# Mutating a nanobody against a Phenylobacterium DUF6968 protein

The target is a DUF6968 domain-containing protein from Phenylobacterium, possibly a single domain of it.

Target sequence: MIILERTFNSDGGDSILLEVSKPEPDEADFRCSFRLIRPDGVREGYAMGVDSLQALLLALQKAHINLLAYRRDSGRQVQWLEMQDLGLPLPPYVTASDFDALPD

Starting nanobody, numbered sequentially rather than by an antibody scheme: QVQLVESGGGSVQAGGSLRLSCAASGNTSSLHFMGWFRQGPGKEREGVASIMLEFDVTYYTDSVKGRFTISQDNAKNTIYLQMNSLKPEDTAMYFCAGVPKSLGGSPRIERYVYWGRGTQVTVSS

Modelled complex:
Amino acid sequence: MIILERTFNSDGGDSILLEVSKPEPDEADFRCSFRLIRPDGVREGYAMGVDSLQALLLALQKAHINLLAYRRDSGRQVQWLEMQDLGLPLPPYVTASDFDALPD
Amino acid sequence: QVQLVESGGGSVQAGGSLRLSCAASGNTSSLHFMGWFRQGPGKEREGVASIMLEFDVTYYTDSVKGRFTISQDNAKNTIYLQMNSLKPEDTAMYFCAGVPKSLGGSPRIERYVYWGRGTQVTVSS
Repeated sequence: MIILERTFNSDGGDSILLEVSKPEPDEADFRCSFRLIRPDGVREGYAMGVDSLQALLLALQKAHINLLAYRRDSGRQVQWLEMQDLGLPLPPYVTASDFDALPD
Repeated sequence: QVQLVESGGGSVQAGGSLRLSCAASGNTSSLHFMGWFRQGPGKEREGVASIMLEFDVTYYTDSVKGRFTISQDNAKNTIYLQMNSLKPEDTAMYFCAGVPKSLGGSPRIERYVYWGRGTQVTVSS
């Protein structure tokens, strides 16, 4: 069951749709699934948390990082409301500029 | 403290394949990146491939893209480097390295704190 959505703009009038599903119990933890519907196909993922809120927050972080990696690897535009900032959370040890750096 | 142990090096003819492994032990939950570096004779150490462990995001130097694949097995705290279509210029000592979450950031060489002893890869023409 999809509970959250966001559309991101890409090149040539294309778009990327983020769909986040309701966190569900999974054994002792919670699983929150998401998918990114991109011009090149669908990318699915999930995160596990100790409760439904943590699972959701971690799924949003993972979706954000996937979008930043996609932007780096494809060279395509990925924006929200014409901004480079996609309005999604990140872990404290990751920044968006980390995806612009090349390995030494 | 994290310890890194490489294996899987050896000699192979050009066009061949090798798979390197790097097992991590100790405080492995503190790791942000693991990766592979190499140093050929008379050359500076250079990055080859790295992986952001929690998110499975990878980085490759241009000369190995399409030929090498970095991957991980979280249950074993191990990363792999599948090296295909090997060339004589890939001959080098290959090092496994790690970046802690406390440093964060991108997989730049100066952020790598943990280093293995290396494993030799030799590609003959």

All structures and binding effects described here are computed predictions, not laboratory measurements.

Round 1. F55I is predicted to bind worse than the starting design, which remains the baseline. In the binder's CDR2, F55 packs against the target's helical K62 and I65 and loop residue P91. With isoleucine, the model finds no reliable binding arrangement. A broad ring can probably span this helix and loop in a way that a smaller, branched side chain cannot.

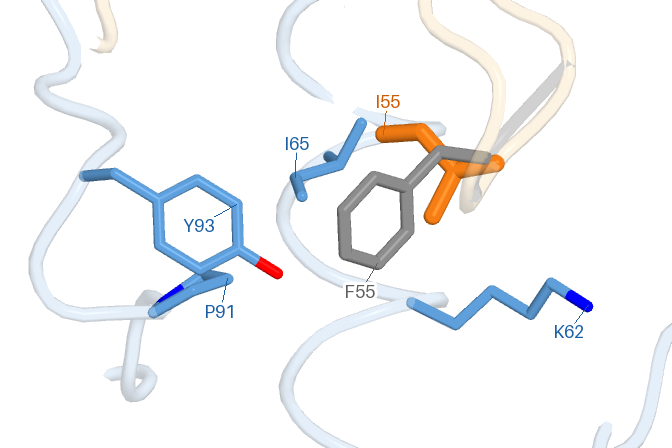
F55I laid onto the earlier design's pose near target K62, I65, P91 and Y93, with the old side chain gray, the new one orange and target residues blue. Here and below, any dashes link polar atoms that lie close in one sampled model; only those that persist from model to model count as bonds in the text.

Round 2. S50D/I109V is computed to be unfavorable and is dropped. Neither S50 in CDR2 nor I109 in CDR3 touches the target consistently, yet the mutant cannot be placed with confidence. The contacts do not explain the loss, and the two mutations cannot be separated.

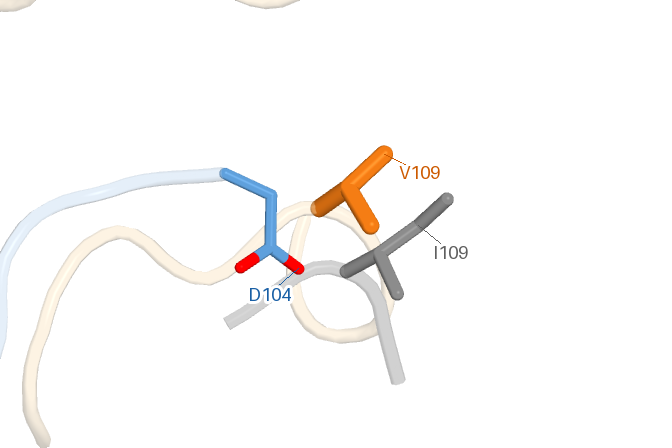
I109V with target D104.

Round 3. With F55V/S106F, the modelled interaction gets weaker, so the baseline stands. The pair removes the ring lying against target K62, I65 and P91 and puts a bulky hydrophobe in CDR3, where serine meets the target's acidic D98. No dependable pose emerges, and either change could be responsible.

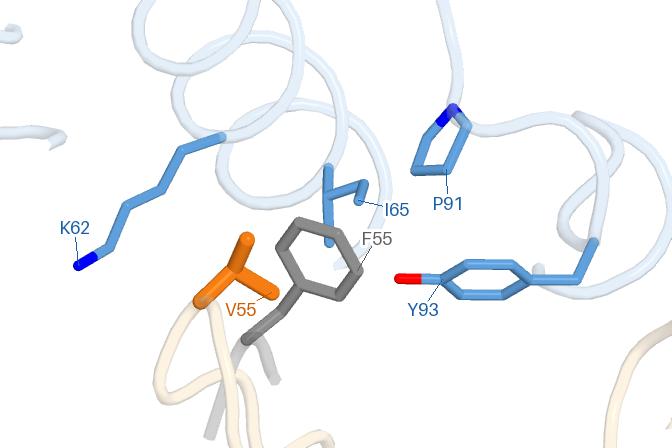
F55V among target K62, I65, P91 and Y93.

Round 4. L103V is predicted to bind better and becomes the baseline. This CDR3 position has no lasting target contact as either leucine or valine. The shorter, beta-branched side chain may influence the loop's shape, but no direct interaction accounts for the gain.

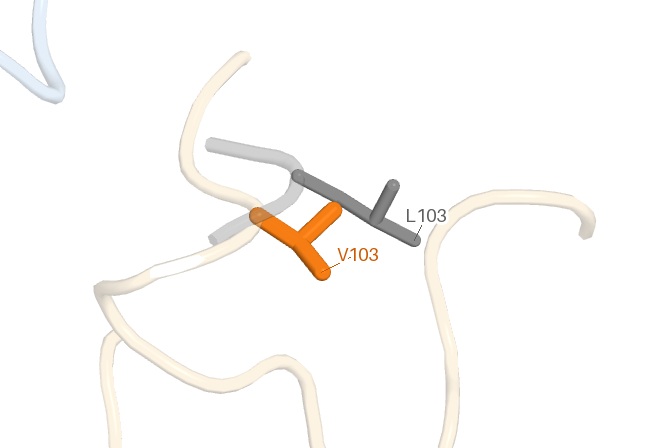
L103V, with no target residue close enough to be drawn.

Round 5. L53P is expected to give a weaker binder and is not kept. Neither side chain at this CDR2 position engages the target steadily. The binder's D56 gains a backbone hydrogen bond to R43 on a target strand, hinting that proline adjusts the loop, but the contacts leave the decline unexplained.

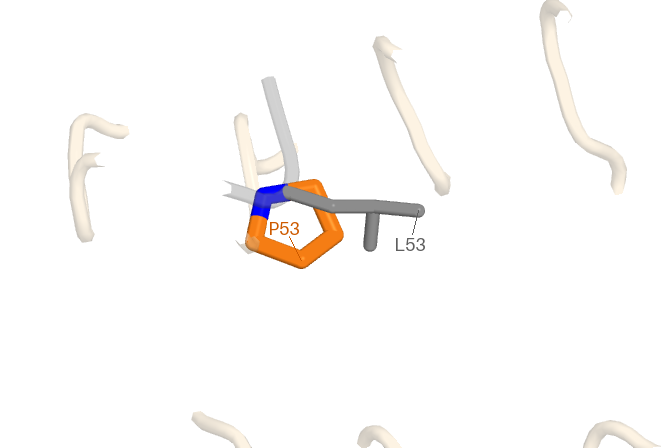
L53P, with no target residue near enough to show.

Round 6. Y59L is predicted to be severely damaging and is discarded. Y59 in CDR2 hydrogen-bonds to the backbone of target D98, and with leucine the complex has no trustworthy pose. Leucine offers neither a hydroxyl nor a flat ring, so the loss may reflect both hydrogen bonding and shape.

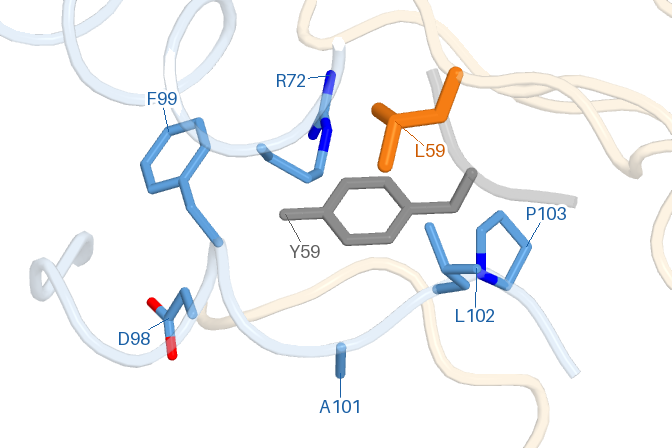
Y59L beside target R72, D98, F99, A101, L102 and P103.

Round 7. F55V is predicted to bind far worse, leaving the baseline unchanged. Packing on target K62, I65 and P91 gives way to an uncertain pose. This isolates one mutation from round 3, now on the L103V background. Together with F55I, it suggests that hydrophobicity is insufficient here without the ring's reach.

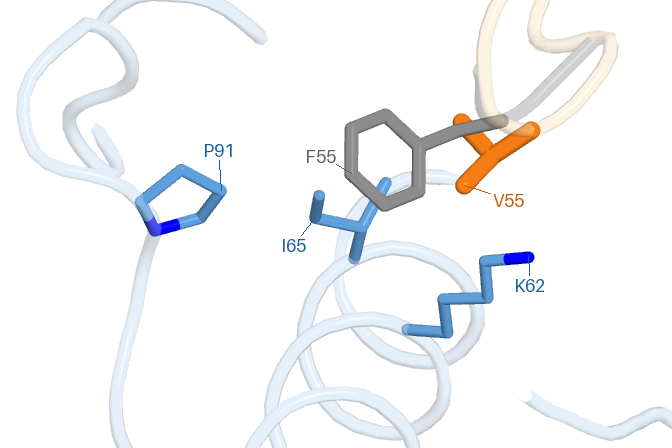
F55V facing target K62, I65 and P91.

Round 8. The modelled interaction weakens with Y59R, which is set aside. Arginine packs against target R72 in place of tyrosine's hydrogen bond to the D98 backbone. That brings two positive charges together, probably at a cost. Both leucine and arginine give up the aromatic ring and the original bond, so either feature may matter.

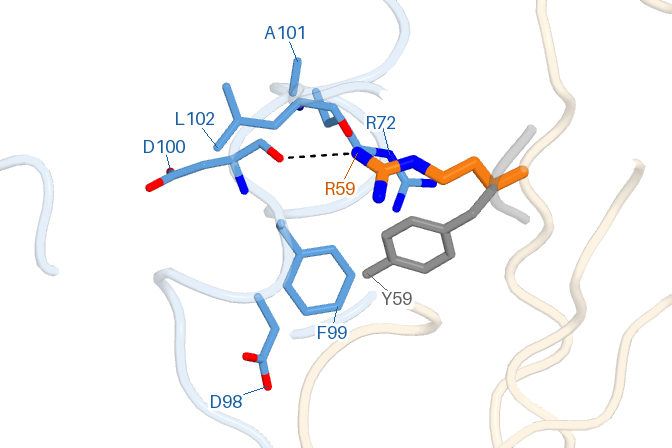
Y59R with target R72, D98, F99, D100, A101 and L102.

Round 9. F33Y/V99L is predicted to be advantageous, and both mutations join L103V in the baseline. Positions 33 in CDR1 and 99 in CDR3 make no persistent target contact before or after. Elsewhere, binder V57 shifts from target A69 to I65, and binder P107 gains packing on target L102. The pair may reseat the loops against these larger hydrophobic side chains, though neither mutation can be credited alone.

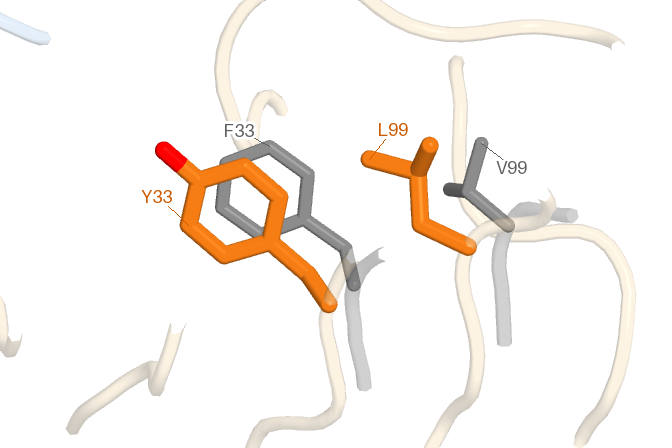
F33Y and V99L, with no target residue within drawing range.

Round 10. M52F/F55Y is computed to be highly unfavorable and is rejected. In the baseline's CDR2, M52 packs on target I65 and F99, while F55 contacts Q61, K62, I65 and P91. The mutant has no convincing pose. A rigid ring may fit poorly where methionine can flex, or the added hydroxyl at 55 may be hard to accommodate.

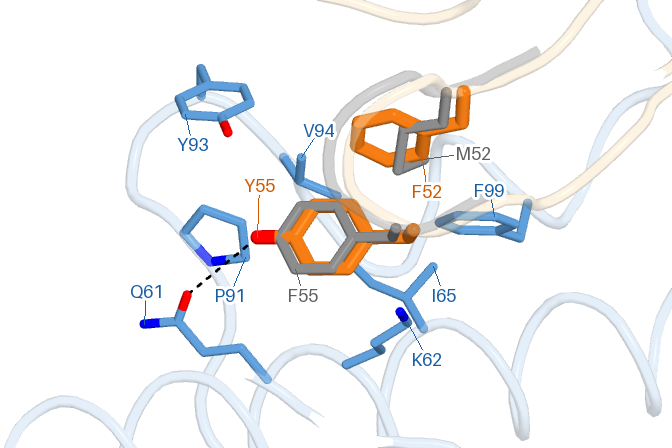
F55Y and M52F among target Q61, K62, I65, P91, Y93, V94 and F99.

Round 11. I109Y is predicted to be tolerated, with about the same binding, and the baseline stays. Isoleucine has no steady contact, whereas tyrosine packs on the target's terminal D104 and forms a backbone hydrogen bond with it. Binder R108 also reaches D104, and Y59 and P107 meet target P103. However, V57 leaves target I65, while T58 loses its backbone hydrogen bond to target R72 and Y59 its packing there. Gains at the target's tail seem to offset losses along its helix.

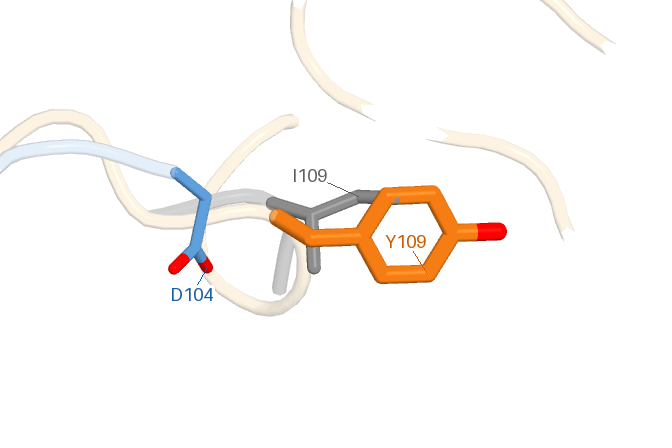
I109Y next to target D104.

Round 12. G104A/I109V is expected to be a much weaker binder and is not carried forward. The binder's G104 in CDR3 only grazes target Y93, and I109 has no regular partner. The mutant's placement is unreliable. Glycine permits backbone angles that alanine disfavors, which could matter, but I109V also appears in the unfavorable pair of round 2.

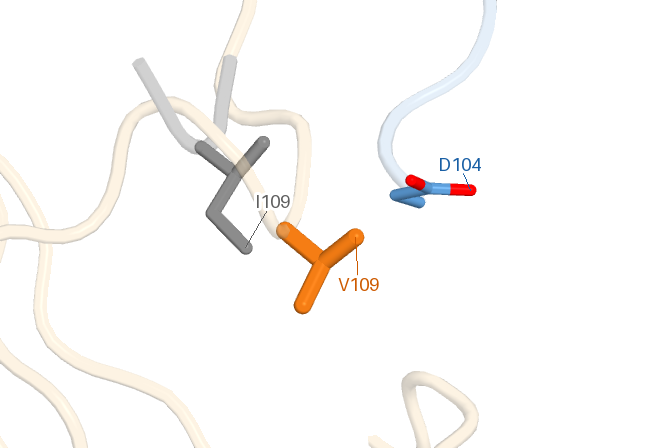
I109V near target D104.

Round 13. S106H/P107Y makes the modelled interaction much weaker, so the baseline holds. In CDR3, S106 rests against target D98 and P107 against target L102, but the mutant yields no credible pose. Two larger rings could crowd this surface, and removing proline could loosen the loop. Their separate effects are unknown.

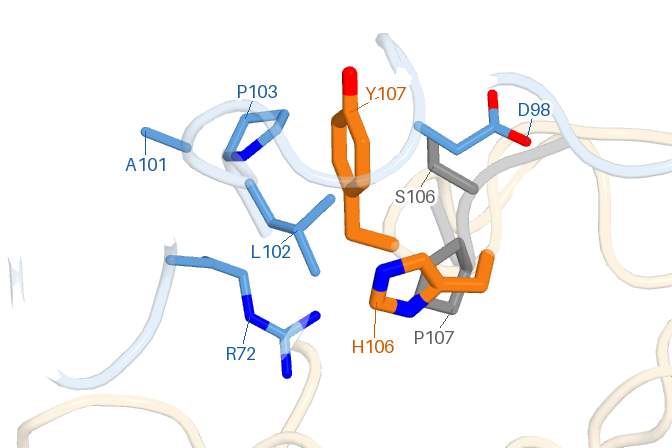
P107Y and S106H laid onto the earlier design's pose, with target R72, D98, A101, L102 and P103.

Round 14. G104F is predicted to bind far worse and is dropped. Glycine's slight touch on target Y93 does not turn into aromatic packing, and the pose instead becomes uncertain. This single mutation supports the inference from round 12 that the loop needs glycine's small size or backbone freedom.

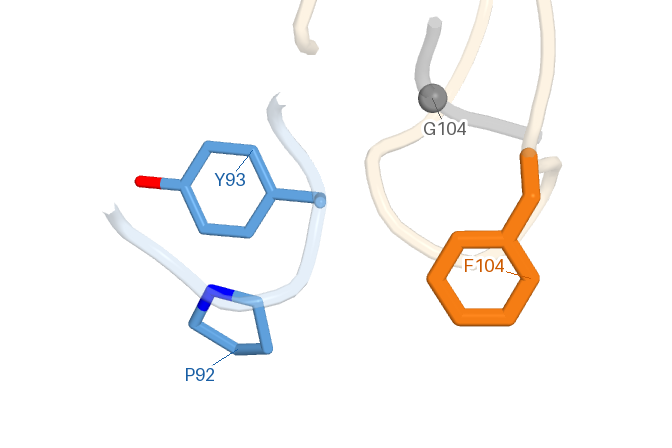
G104F beside target P92 and Y93.

Round 15. H32F/I109E is computed to be unfavorable, and neither mutation is kept. In CDR1, phenylalanine retains histidine's packing on target Y93 and adds V94. E109 gains a backbone hydrogen bond to target D104, as does P107, while Y59 and P107 reach target P103. The helix contacts lost in round 11, to I65 and R72, disappear again. Glutamate near the acidic tail may carry a penalty, but H32F could also contribute.

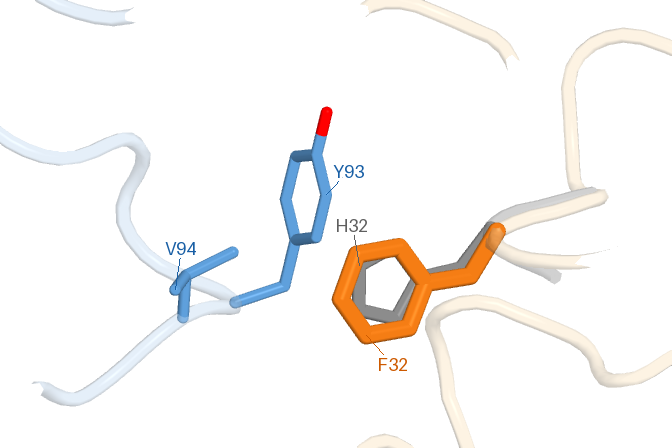
H32F against target Y93 and V94.

Round 16. L53P, now on the baseline carrying F33Y/V99L, is predicted to bind better and is adopted. Position 53 still has no steady target contact. Binder V57 gains target N66, and Y59 and P107 gain target P103. Meanwhile, T58 and Y59 lose their contacts with target R72, and P107 leaves L102. The reversal from round 5 suggests that proline's backbone restraint helps only with suitable residues elsewhere, since F33Y/V99L is the sole difference between the two backgrounds.

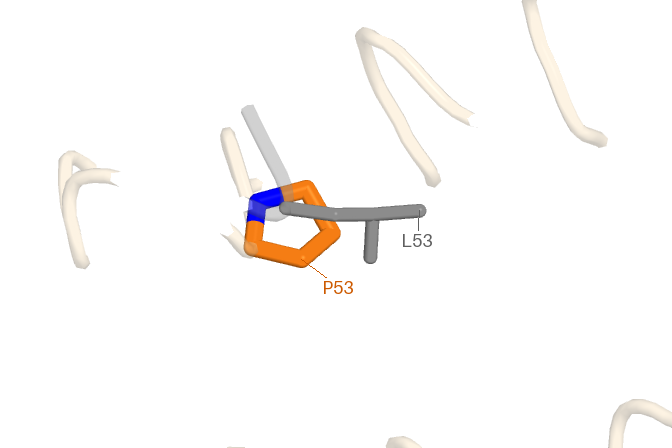
L53P, with no target residue close enough to appear.

Round 17. H32L/S106D is expected to be a stronger binder and becomes the baseline. L32 keeps the packing on target Y93, and D106 keeps the contact with target D98. Binder F55 moves from target P91 to Y93, while G105 loses its backbone hydrogen bond with Y93. Hydrophobic packing around that tyrosine may improve, but neither mutation is isolated. The contacts do not explain why two neighboring aspartates, which would ordinarily repel, are acceptable.

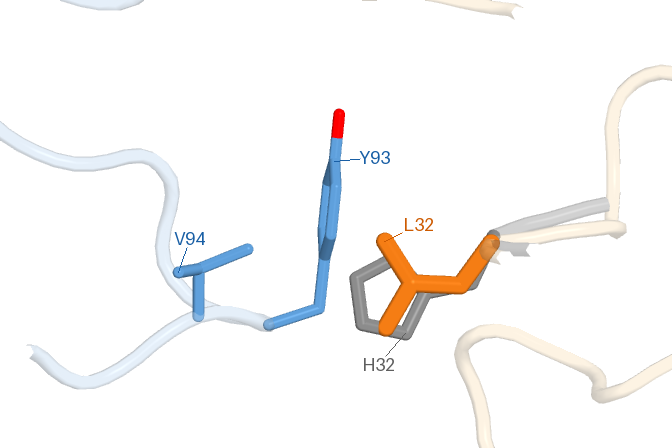
H32L alongside target Y93 and V94.

The best design overall is the round 17 nanobody, carrying H32L/F33Y/L53P/V99L/L103V/S106D. It has a confidently modelled interface and is predicted to bind far better than the start.

Final sequence: QVQLVESGGGSVQAGGSLRLSCAASGNTSSLLYMGWFRQGPGKEREGVASIMPEFDVTYYTDSVKGRFTISQDNAKNTIYLQMNSLKPEDTAMYFCAGLPKSVGGDPRIERYVYWGRGTQVTVSS

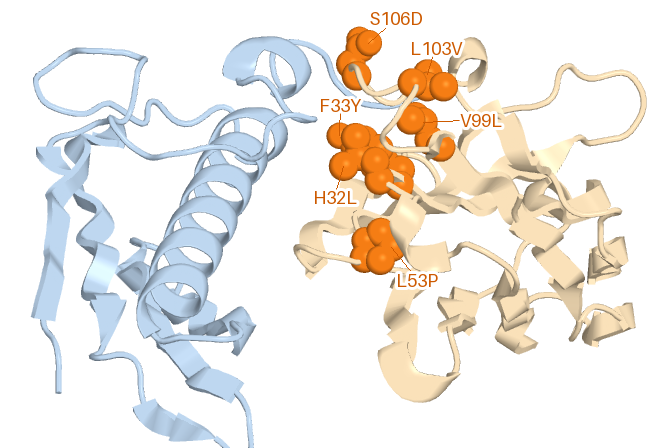
The whole final complex, with the target pale blue, the binder pale orange and side chains that differ from the start as orange spheres.

Against this target, the predictions favor a binder that surrounds Y93 and covers the nearby helix. Binder L32, F55 and K101 pack on that tyrosine, and E54 hydrogen-bonds to it. F55 also covers target K62 and I65, and is best left as phenylalanine. The flexible, hydrophobic M52 contacts target I65 and F99, the compact V57 meets N66 and A69, and D56 makes a backbone hydrogen bond to R43.

Toward the target's tail, the predictions favor tyrosine at binder position 59, which ends up against L102 and P103. Binder P107 also packs on P103, P107 and I109 make backbone hydrogen bonds with target D104, and a small polar residue at 106 sits against D98. Binder E110 lies near the like-charged D104, a possible liability that remains untested.

The modelled results argue against small branched side chains at binder position 55, leucine or arginine at 59, and replacing G104. They also disfavor the ring-bearing pairs M52F/F55Y and S106H/P107Y. Positions without direct contact deserve attention too: the predictions favor V103, Y33 together with L99, and P53 once that pair is present, probably because they shape the loops that meet the target.